# Tuning a minibinder against a PqqD family chaperone

The target is a lasso peptide biosynthesis PqqD family chaperone from Micromonosporaceae.

Target sequence: MTLRLHDDIVLNETEYGAVLLNQRRGTYWQLNPTGTAIIKAMLENDDVEATAKVLAERFDVDFERACQDVRSLVAEMQAAGAFR

Starting binder: SAGLNFQELEELADEVEAVEDTDPEGVFRVVQRIGDLGPLSKEEARYLLEFLKANEELEQGEEEDPELARRFNEKKEALVRYLRKVAREKRAQQ

Predicted starting complex, target first:
Amino acid sequence: MTLRLHDDIVLNETEYGAVLLNQRRGTYWQLNPTGTAIIKAMLENDDVEATAKVLAERFDVDFERACQDVRSLVAEMQAAGAFR
Amino acid sequence: SAGLNFQELEELADEVEAVEDTDPEGVFRVVQRIGDLGPLSKEEARYLLEFLKANEELEQGEEEDPELARRFNEKKEALVRYLRKVAREKRAQQ
Repeated sequence: MTLRLHDDIVLNETEYGAVLLNQRRGTYWQLNPTGTAIIKAMLENDDVEATAKVLAERFDVDFERACQDVRSLVAEMQAAGAFR
Repeated sequence: SAGLNFQELEELADEVEAVEDTDPEGVFRVVQRIGDLGPLSKEEARYLLEFLKANEELEQGEEEDPELARRFNEKKEALVRYLRKVAREKRAQQ
């Protein structure tokens, strides 16, 4: 099972993060570089622990904190209707 | 775009116009400011998306490409013109 963006949502990367735009509703979200890395990894693998390991190494943060950040961001975006 | 009055929209348009193709932090900041408009109309979303796509292509280019810089500025100017149009429409309603 793979986490997937809602059909109306487009993700555009920038050097400073990313923007997700719902083309039908006109709402959008900005992600900083950490949030962008989280969402891209979760869209590829839907694996909180693997994503958290990458974050912990790249951003020099505690693994348990990285897990918490991954879960929180996904939950926020799911509540906002970002996923199928 | 109920979040900003016409003066704030004119200021935003000026800020977007001033962003250079070599300033990705500035791009991200003006996109954040556009969020102050609230939920975007279909047309507003289109202008923003076109600008974001042009910026993404410019930033992901492996070599300097003046066509990518030109496209960035073209889409930026289109967004600026649209924001100024909205500002004029709001001014006429007041």

All structures and binding outcomes here are computed predictions, not measurements.

## Round 1: V31→L + L49→H

Q: The starting binder has no reliable pose from which to read contacts. What happens when V31 lengthens and L49 turns polar?

A: The pair scores above the start and becomes the current lead. Binder L31's backbone hydrogen-bonds to target Y28, while H49 rests against target V10 and Q23, hydrogen-bonding to the latter. These directional bonds may settle the pose, though either mutation could be responsible.

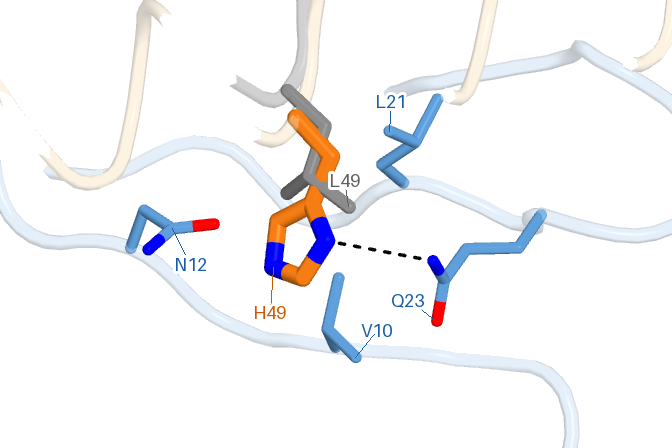
L49→H near target V10, L21 and Q23, with the old side chain gray, the new orange and the target's residues blue. Only one of the repeated predictions is pictured each time, with dashes for its possible hydrogen bonds; the text follows the consensus of the predictions, so the two can differ.

## Round 2: K42→R

Q: Binder K42, in helix 3, grazes target Q23 and R24. Does exchanging one positive residue for another matter?

A: Yes, arginine scores above the current lead and is kept. It lies against target R24 despite their shared charge, perhaps because arginines' flat ends can stack.

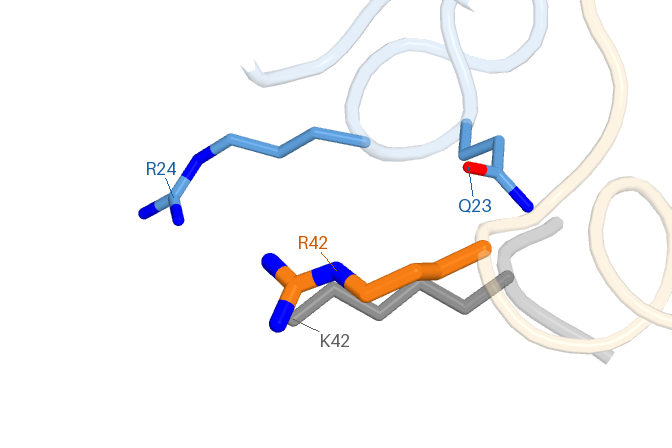
K42→R beside target Q23 and R24.

## Round 3: G61→A

Q: Binder G61 sits in a loop without lasting target contact. What does an added methyl group do?

A: The variant scores about level with the current lead, so glycine stays. Alanine also finds no steady partner, which probably explains the tie.

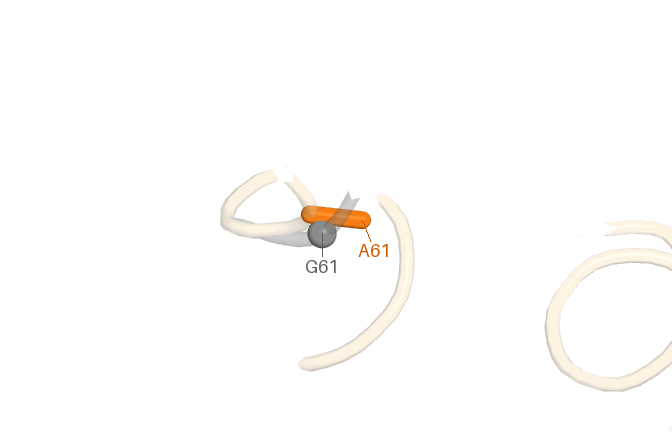
G61→A, with no target residue close enough to draw.

## Round 4: I34→L + Q93→R

Q: Binder I34, in helix 2, leans on target Y28, while Q93 makes no steady contact. How do leucine and arginine fare?

A: Together they score above the current lead and carry forward. L34 still packs against target Y28 and adds a backbone hydrogen bond to it, as does binder L37. R93 stays unengaged, so an adjusted helix 2 is the likelier cause.

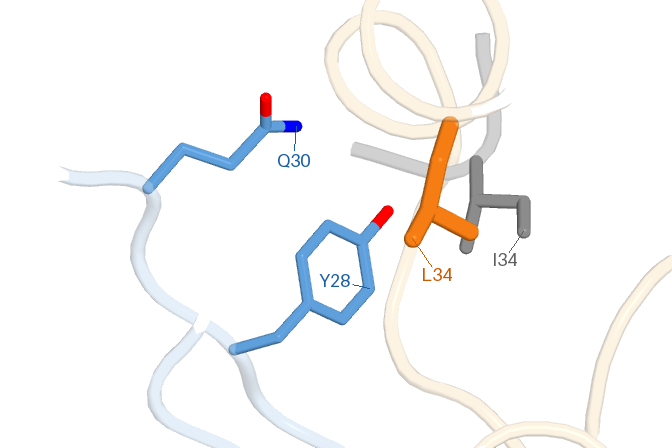
I34→L near target Y28 and Q30.

## Round 5: L52→K + E56→K + E59→R

Q: Along binder helix 3, L52 touches target N12 and V19, while E56 and E59 hydrogen-bond to the backbones of target E13 and E15. Do positive charges suit this acidic stretch?

A: This set scores far below the current lead and is dropped. No reliable pose remains. Burying lysine or losing those bonds may outweigh any charge attraction.

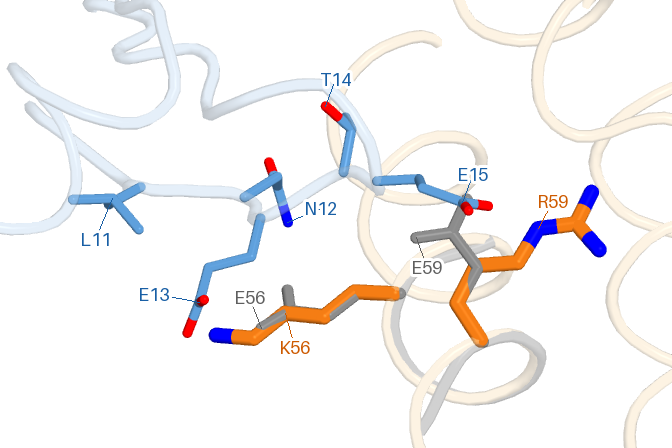
E56→K and E59→R overlaid on the earlier pose, near target N12 through E15.

## Round 6: A2→P + L12→V + E59→S + Q60→K

Q: Binder E59 touches target T14 and like-charged E15, and Q60 skims target E13. Binder A2 and L12 lack steady contacts. What comes of changing all four?

A: The result scores above the current lead and replaces it. K60 forms a salt bridge with target E13, and S59 only brushes that stretch. Gaining attraction while shedding repulsion plausibly helps, though neither is tested alone.

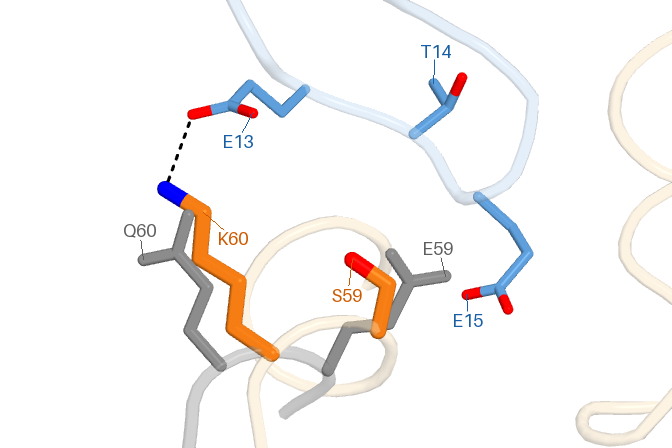
E59→S and Q60→K beside target E13, T14 and E15.

## Round 7: L48→Y

Q: Binder L48, in helix 3, now rests on target Y28. How does an aromatic ring compare?

A: Tyrosine scores far below leucine, which stays. The pose becomes uncertain, suggesting that this spot cannot accommodate a larger, rigid side chain with a polar tip.

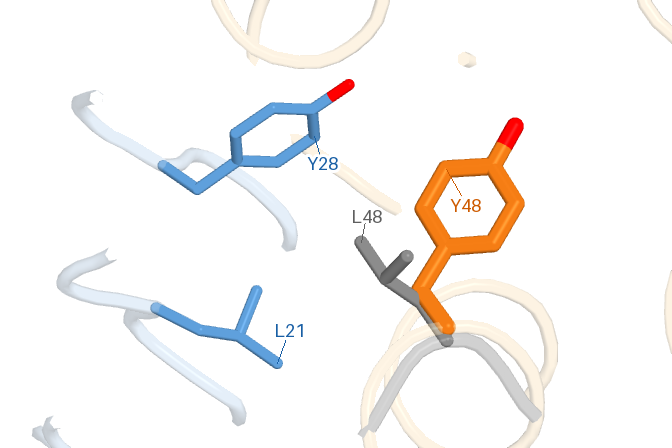
L48→Y overlaid on the earlier pose, near target L21 and Y28.

## Round 8: Q32→Y + G35→A + K53→R

Q: Binder Q32 hydrogen-bonds to target Q30, G35's backbone bonds to target Y28, and K53 grazes target N12. What if all three grow?

A: Scoring far below the current lead, the trio is discarded. It has no dependable pose. Extra bulk at 32 or 35 may hold helix 2 away from the target.

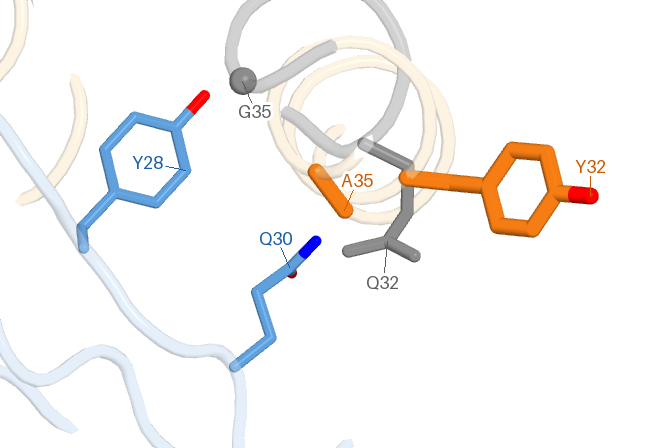
Q32→Y and G35→A overlaid on the earlier pose, near target Y28 and Q30.

## Round 9: H49→A

Q: Binder H49 touches target V10 and L21 and hydrogen-bonds to target Q23. What follows from removing its ring?

A: Alanine scores far below the current lead, so histidine remains. A49 reaches only target Q23, without the hydrogen bond. The ring apparently earns its place by serving both nonpolar and polar neighbours.

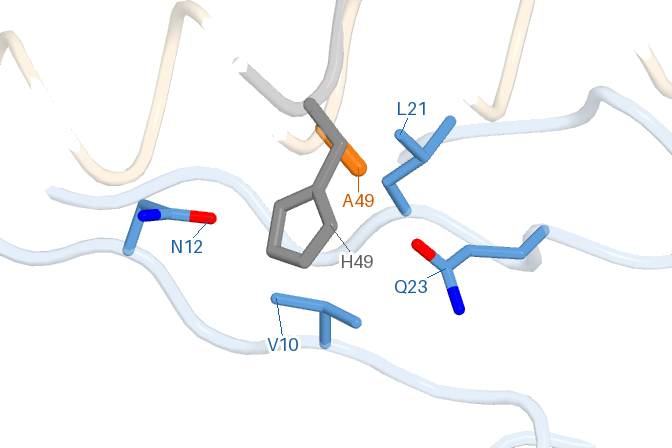
H49→A near target V10, L21 and Q23.

## Round 10: L40→F + R42→Y + K53→F

Q: Binder loop residue L40 packs against target G26 and Y28, bonding backbone to backbone with the former. Binder R42 and K53 now just skim target Q23 and N12, respectively. How do three aromatics fare?

A: They score far below the current lead and are rejected. Their own contacts look unchanged, but binder G35 loses its bond to target Y28, and P39 leaves target T27. The loop may shift, though the culprit is unclear.

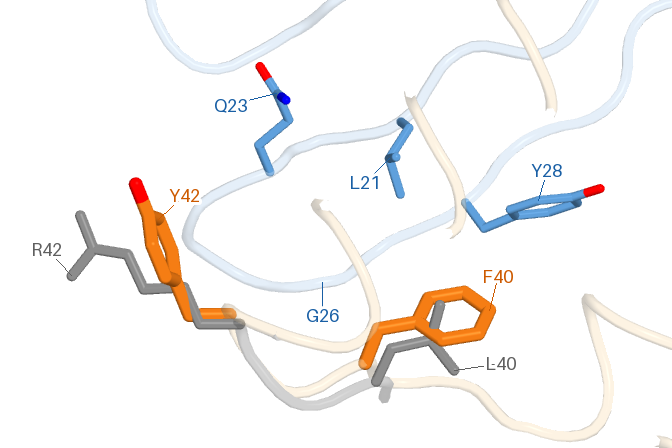
L40→F and R42→Y near target Q23, G26 and Y28.

## Round 11: Q32→S + L52→D

Q: Binder Q32 bonds to target Q30, and L52 covers target N12 and V19. Can shorter, polar residues serve?

A: These two score far below the current lead and are not kept. No convincing pose emerges. Aspartate probably suits the nonpolar target V19 poorly, and serine may fall short of target Q30.

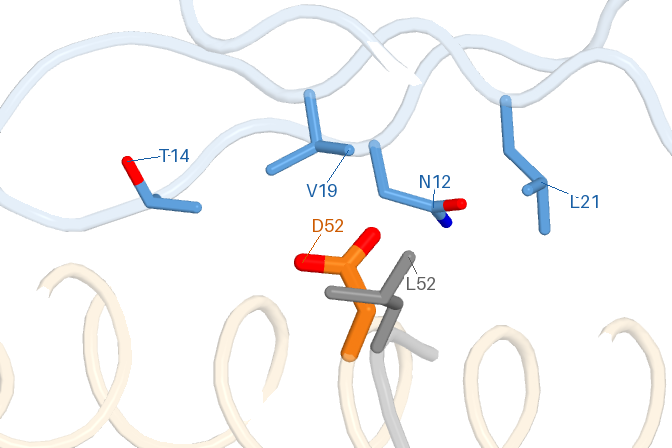
L52→D overlaid on the earlier pose, near target N12, V19 and L21.

## Round 12: H49→I + K60→A

Q: Binder H49 hydrogen-bonds to target Q23, and K60 pairs with target E13. What if both become nonpolar?

A: The current lead stands, as the variant scores far below it and lacks a reliable pose. Neither new side chain can make those polar interactions, a likely reason.

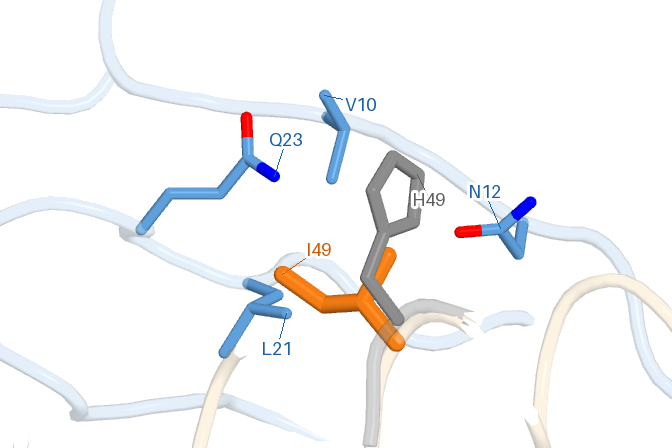
H49→I overlaid on the earlier pose, near target V10, L21 and Q23.

## Round 13: L31→V + S59→V + K60→Q

Q: Binder L31 contacts target Y28 and Q30, S59 brushes target E13 through E15, and K60 holds its salt bridge. What do two valines and a glutamine bring?

A: The combination scores far below the current lead and is set aside. Binder V31 keeps its backbone bond and touches target V19, Y28 and Q30, but V59 disengages. Q60 offers target E13 only a hydrogen bond, so lost charge pairing may contribute.

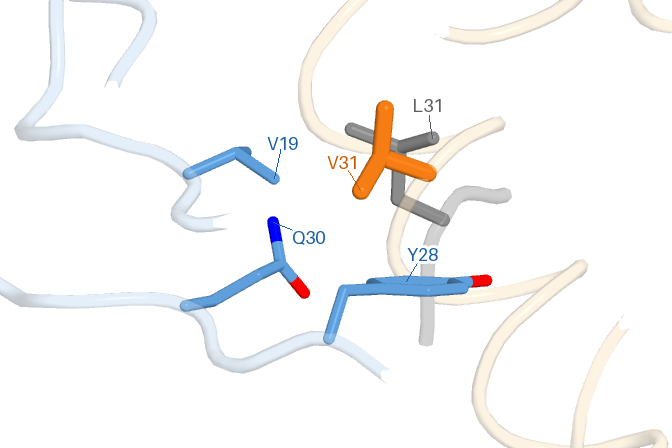
L31→V near target V19, Y28 and Q30.

## Round 14: N55→L + E57→A + E77→D

Q: Binder N55, in helix 3, lightly touches target E13 and T14, while binder E57 and E77 have no lasting target partners. Where does this trio land?

A: It scores above the current lead, and all three are adopted. Binder L55 and S59 settle against target T14, V27 meets target Y16, and L52 reaches target L21. Broader packing may explain the gain, without singling out one mutation.

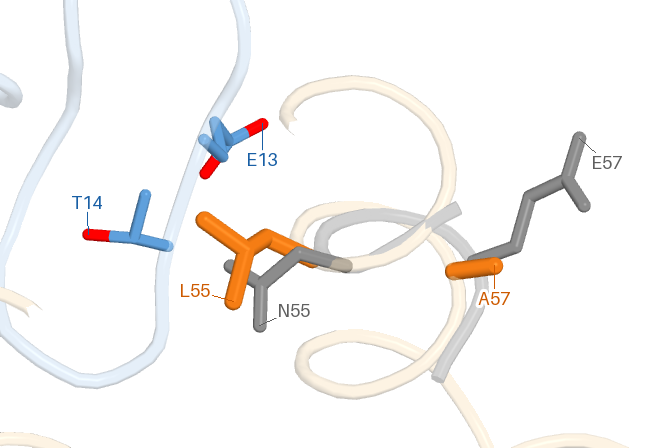
N55→L and E57→A with target E13 and T14.

## Round 15: D21→L + L40→A

Q: In the binder's loops, D21 grazes target E15, and L40 lies against target G26 and Y28. What do leucine and alanine change?

A: The pair scores far below the current lead and is dropped. Binder L21 makes no steady contact. A40 keeps its backbone bond but loses target Y28, and binder F28 and Q32 lose their bonds to target Q30. Alanine probably leaves too little packing.

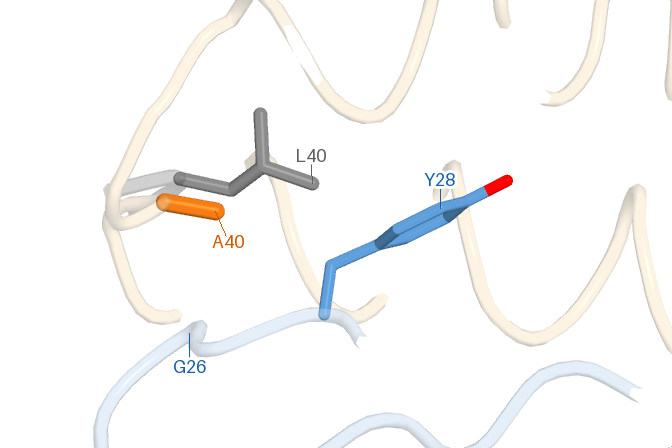
L40→A beside target G26 and Y28.

## Round 16: L40→M + A45→L + E56→D

Q: Binder L40 contacts target G26 and Y28, A45 skims target L21, Q23 and G26, and E56 hydrogen-bonds to target N12 and E13's backbone. What if shapes change while charges stay?

A: The design scores far below the current lead and is discarded. Its pose is unresolved. Leucine may crowd position 45, or aspartate may be too short for glutamate's bonds.

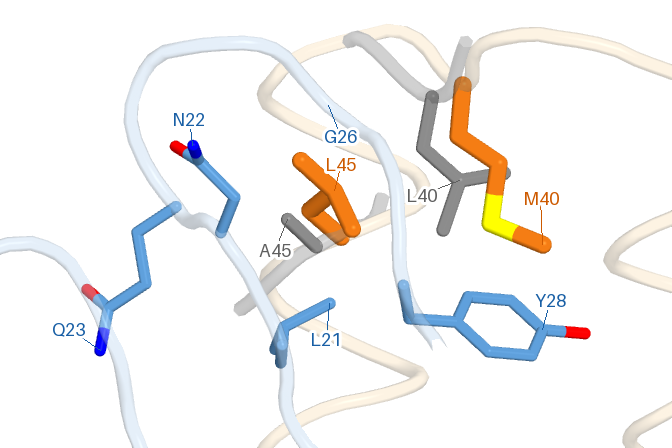
A45→L and L40→M overlaid on the earlier pose, near target L21, Q23, G26 and Y28.

## Round 17: F28→W + L34→I + S59→E

Q: Binder F28 rests on target Y16 and Q30, L34 now grazes target Y28, and S59 touches target T14 and E15. How do their replacements compare?

A: They score below the current lead and are not retained. Binder W28 additionally reaches target T14, G17 and L31, and I34 packs against target Y28. E59 bonds to target E15's backbone but brings like charges together again, which may offset the added contacts.

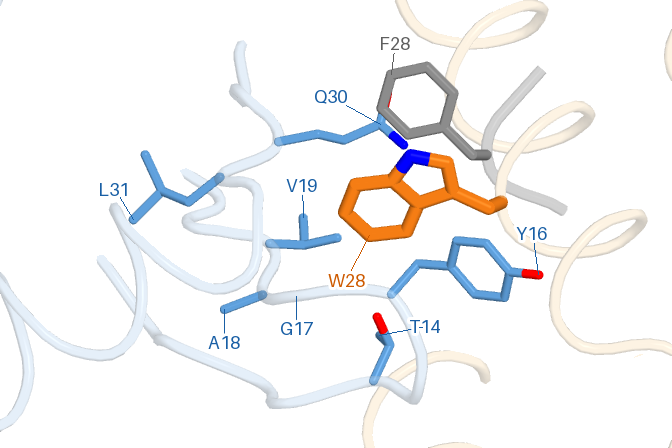
F28→W near target T14, Y16, G17, Q30 and L31.

## The resulting design

The round 14 design is the best overall, scoring far above the start. It carries A2→P + L12→V + V31→L + I34→L + K42→R + L49→H + N55→L + E57→A + E59→S + Q60→K + E77→D + Q93→R.

Final binder: SPGLNFQELEEVADEVEAVEDTDPEGVFRVLQRLGDLGPLSREEARYLHEFLKALEALSKGEEEDPELARRFNEKKDALVRYLRKVAREKRARQ

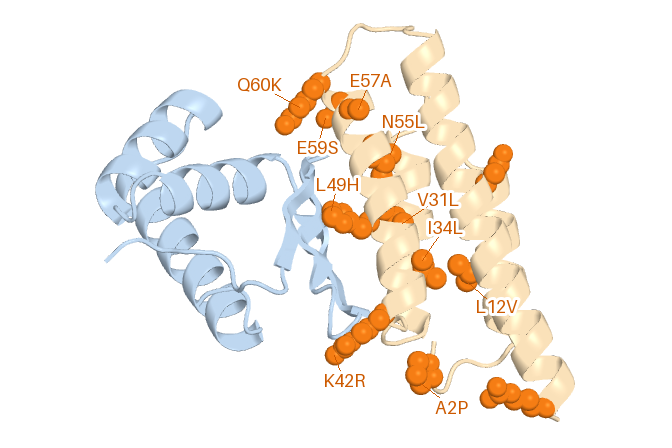
The final complex, with the target pale blue, the binder pale orange and side chains differing from the start as orange spheres.

## What this target wants

The predictions favor binder leucines at 40, 48, 52 and 55, covering target Y28, L21, V19 and T14. In helix 2, they favor F28 and Q32 engaging target Q30, with the backbones of L31 and a small G35 bonding to target Y28. The preferred polar partners are H49 for target Q23, E56 for target N12 and a positive K60 for target E13, alongside R42 and a small, neutral S59.

They disfavor tyrosine at binder position 48 and alanine at 49. Less certainly, since these mutations come in groups, they argue against charge at 52, replacing L40 or E56, and added bulk at 32, 35 or 45.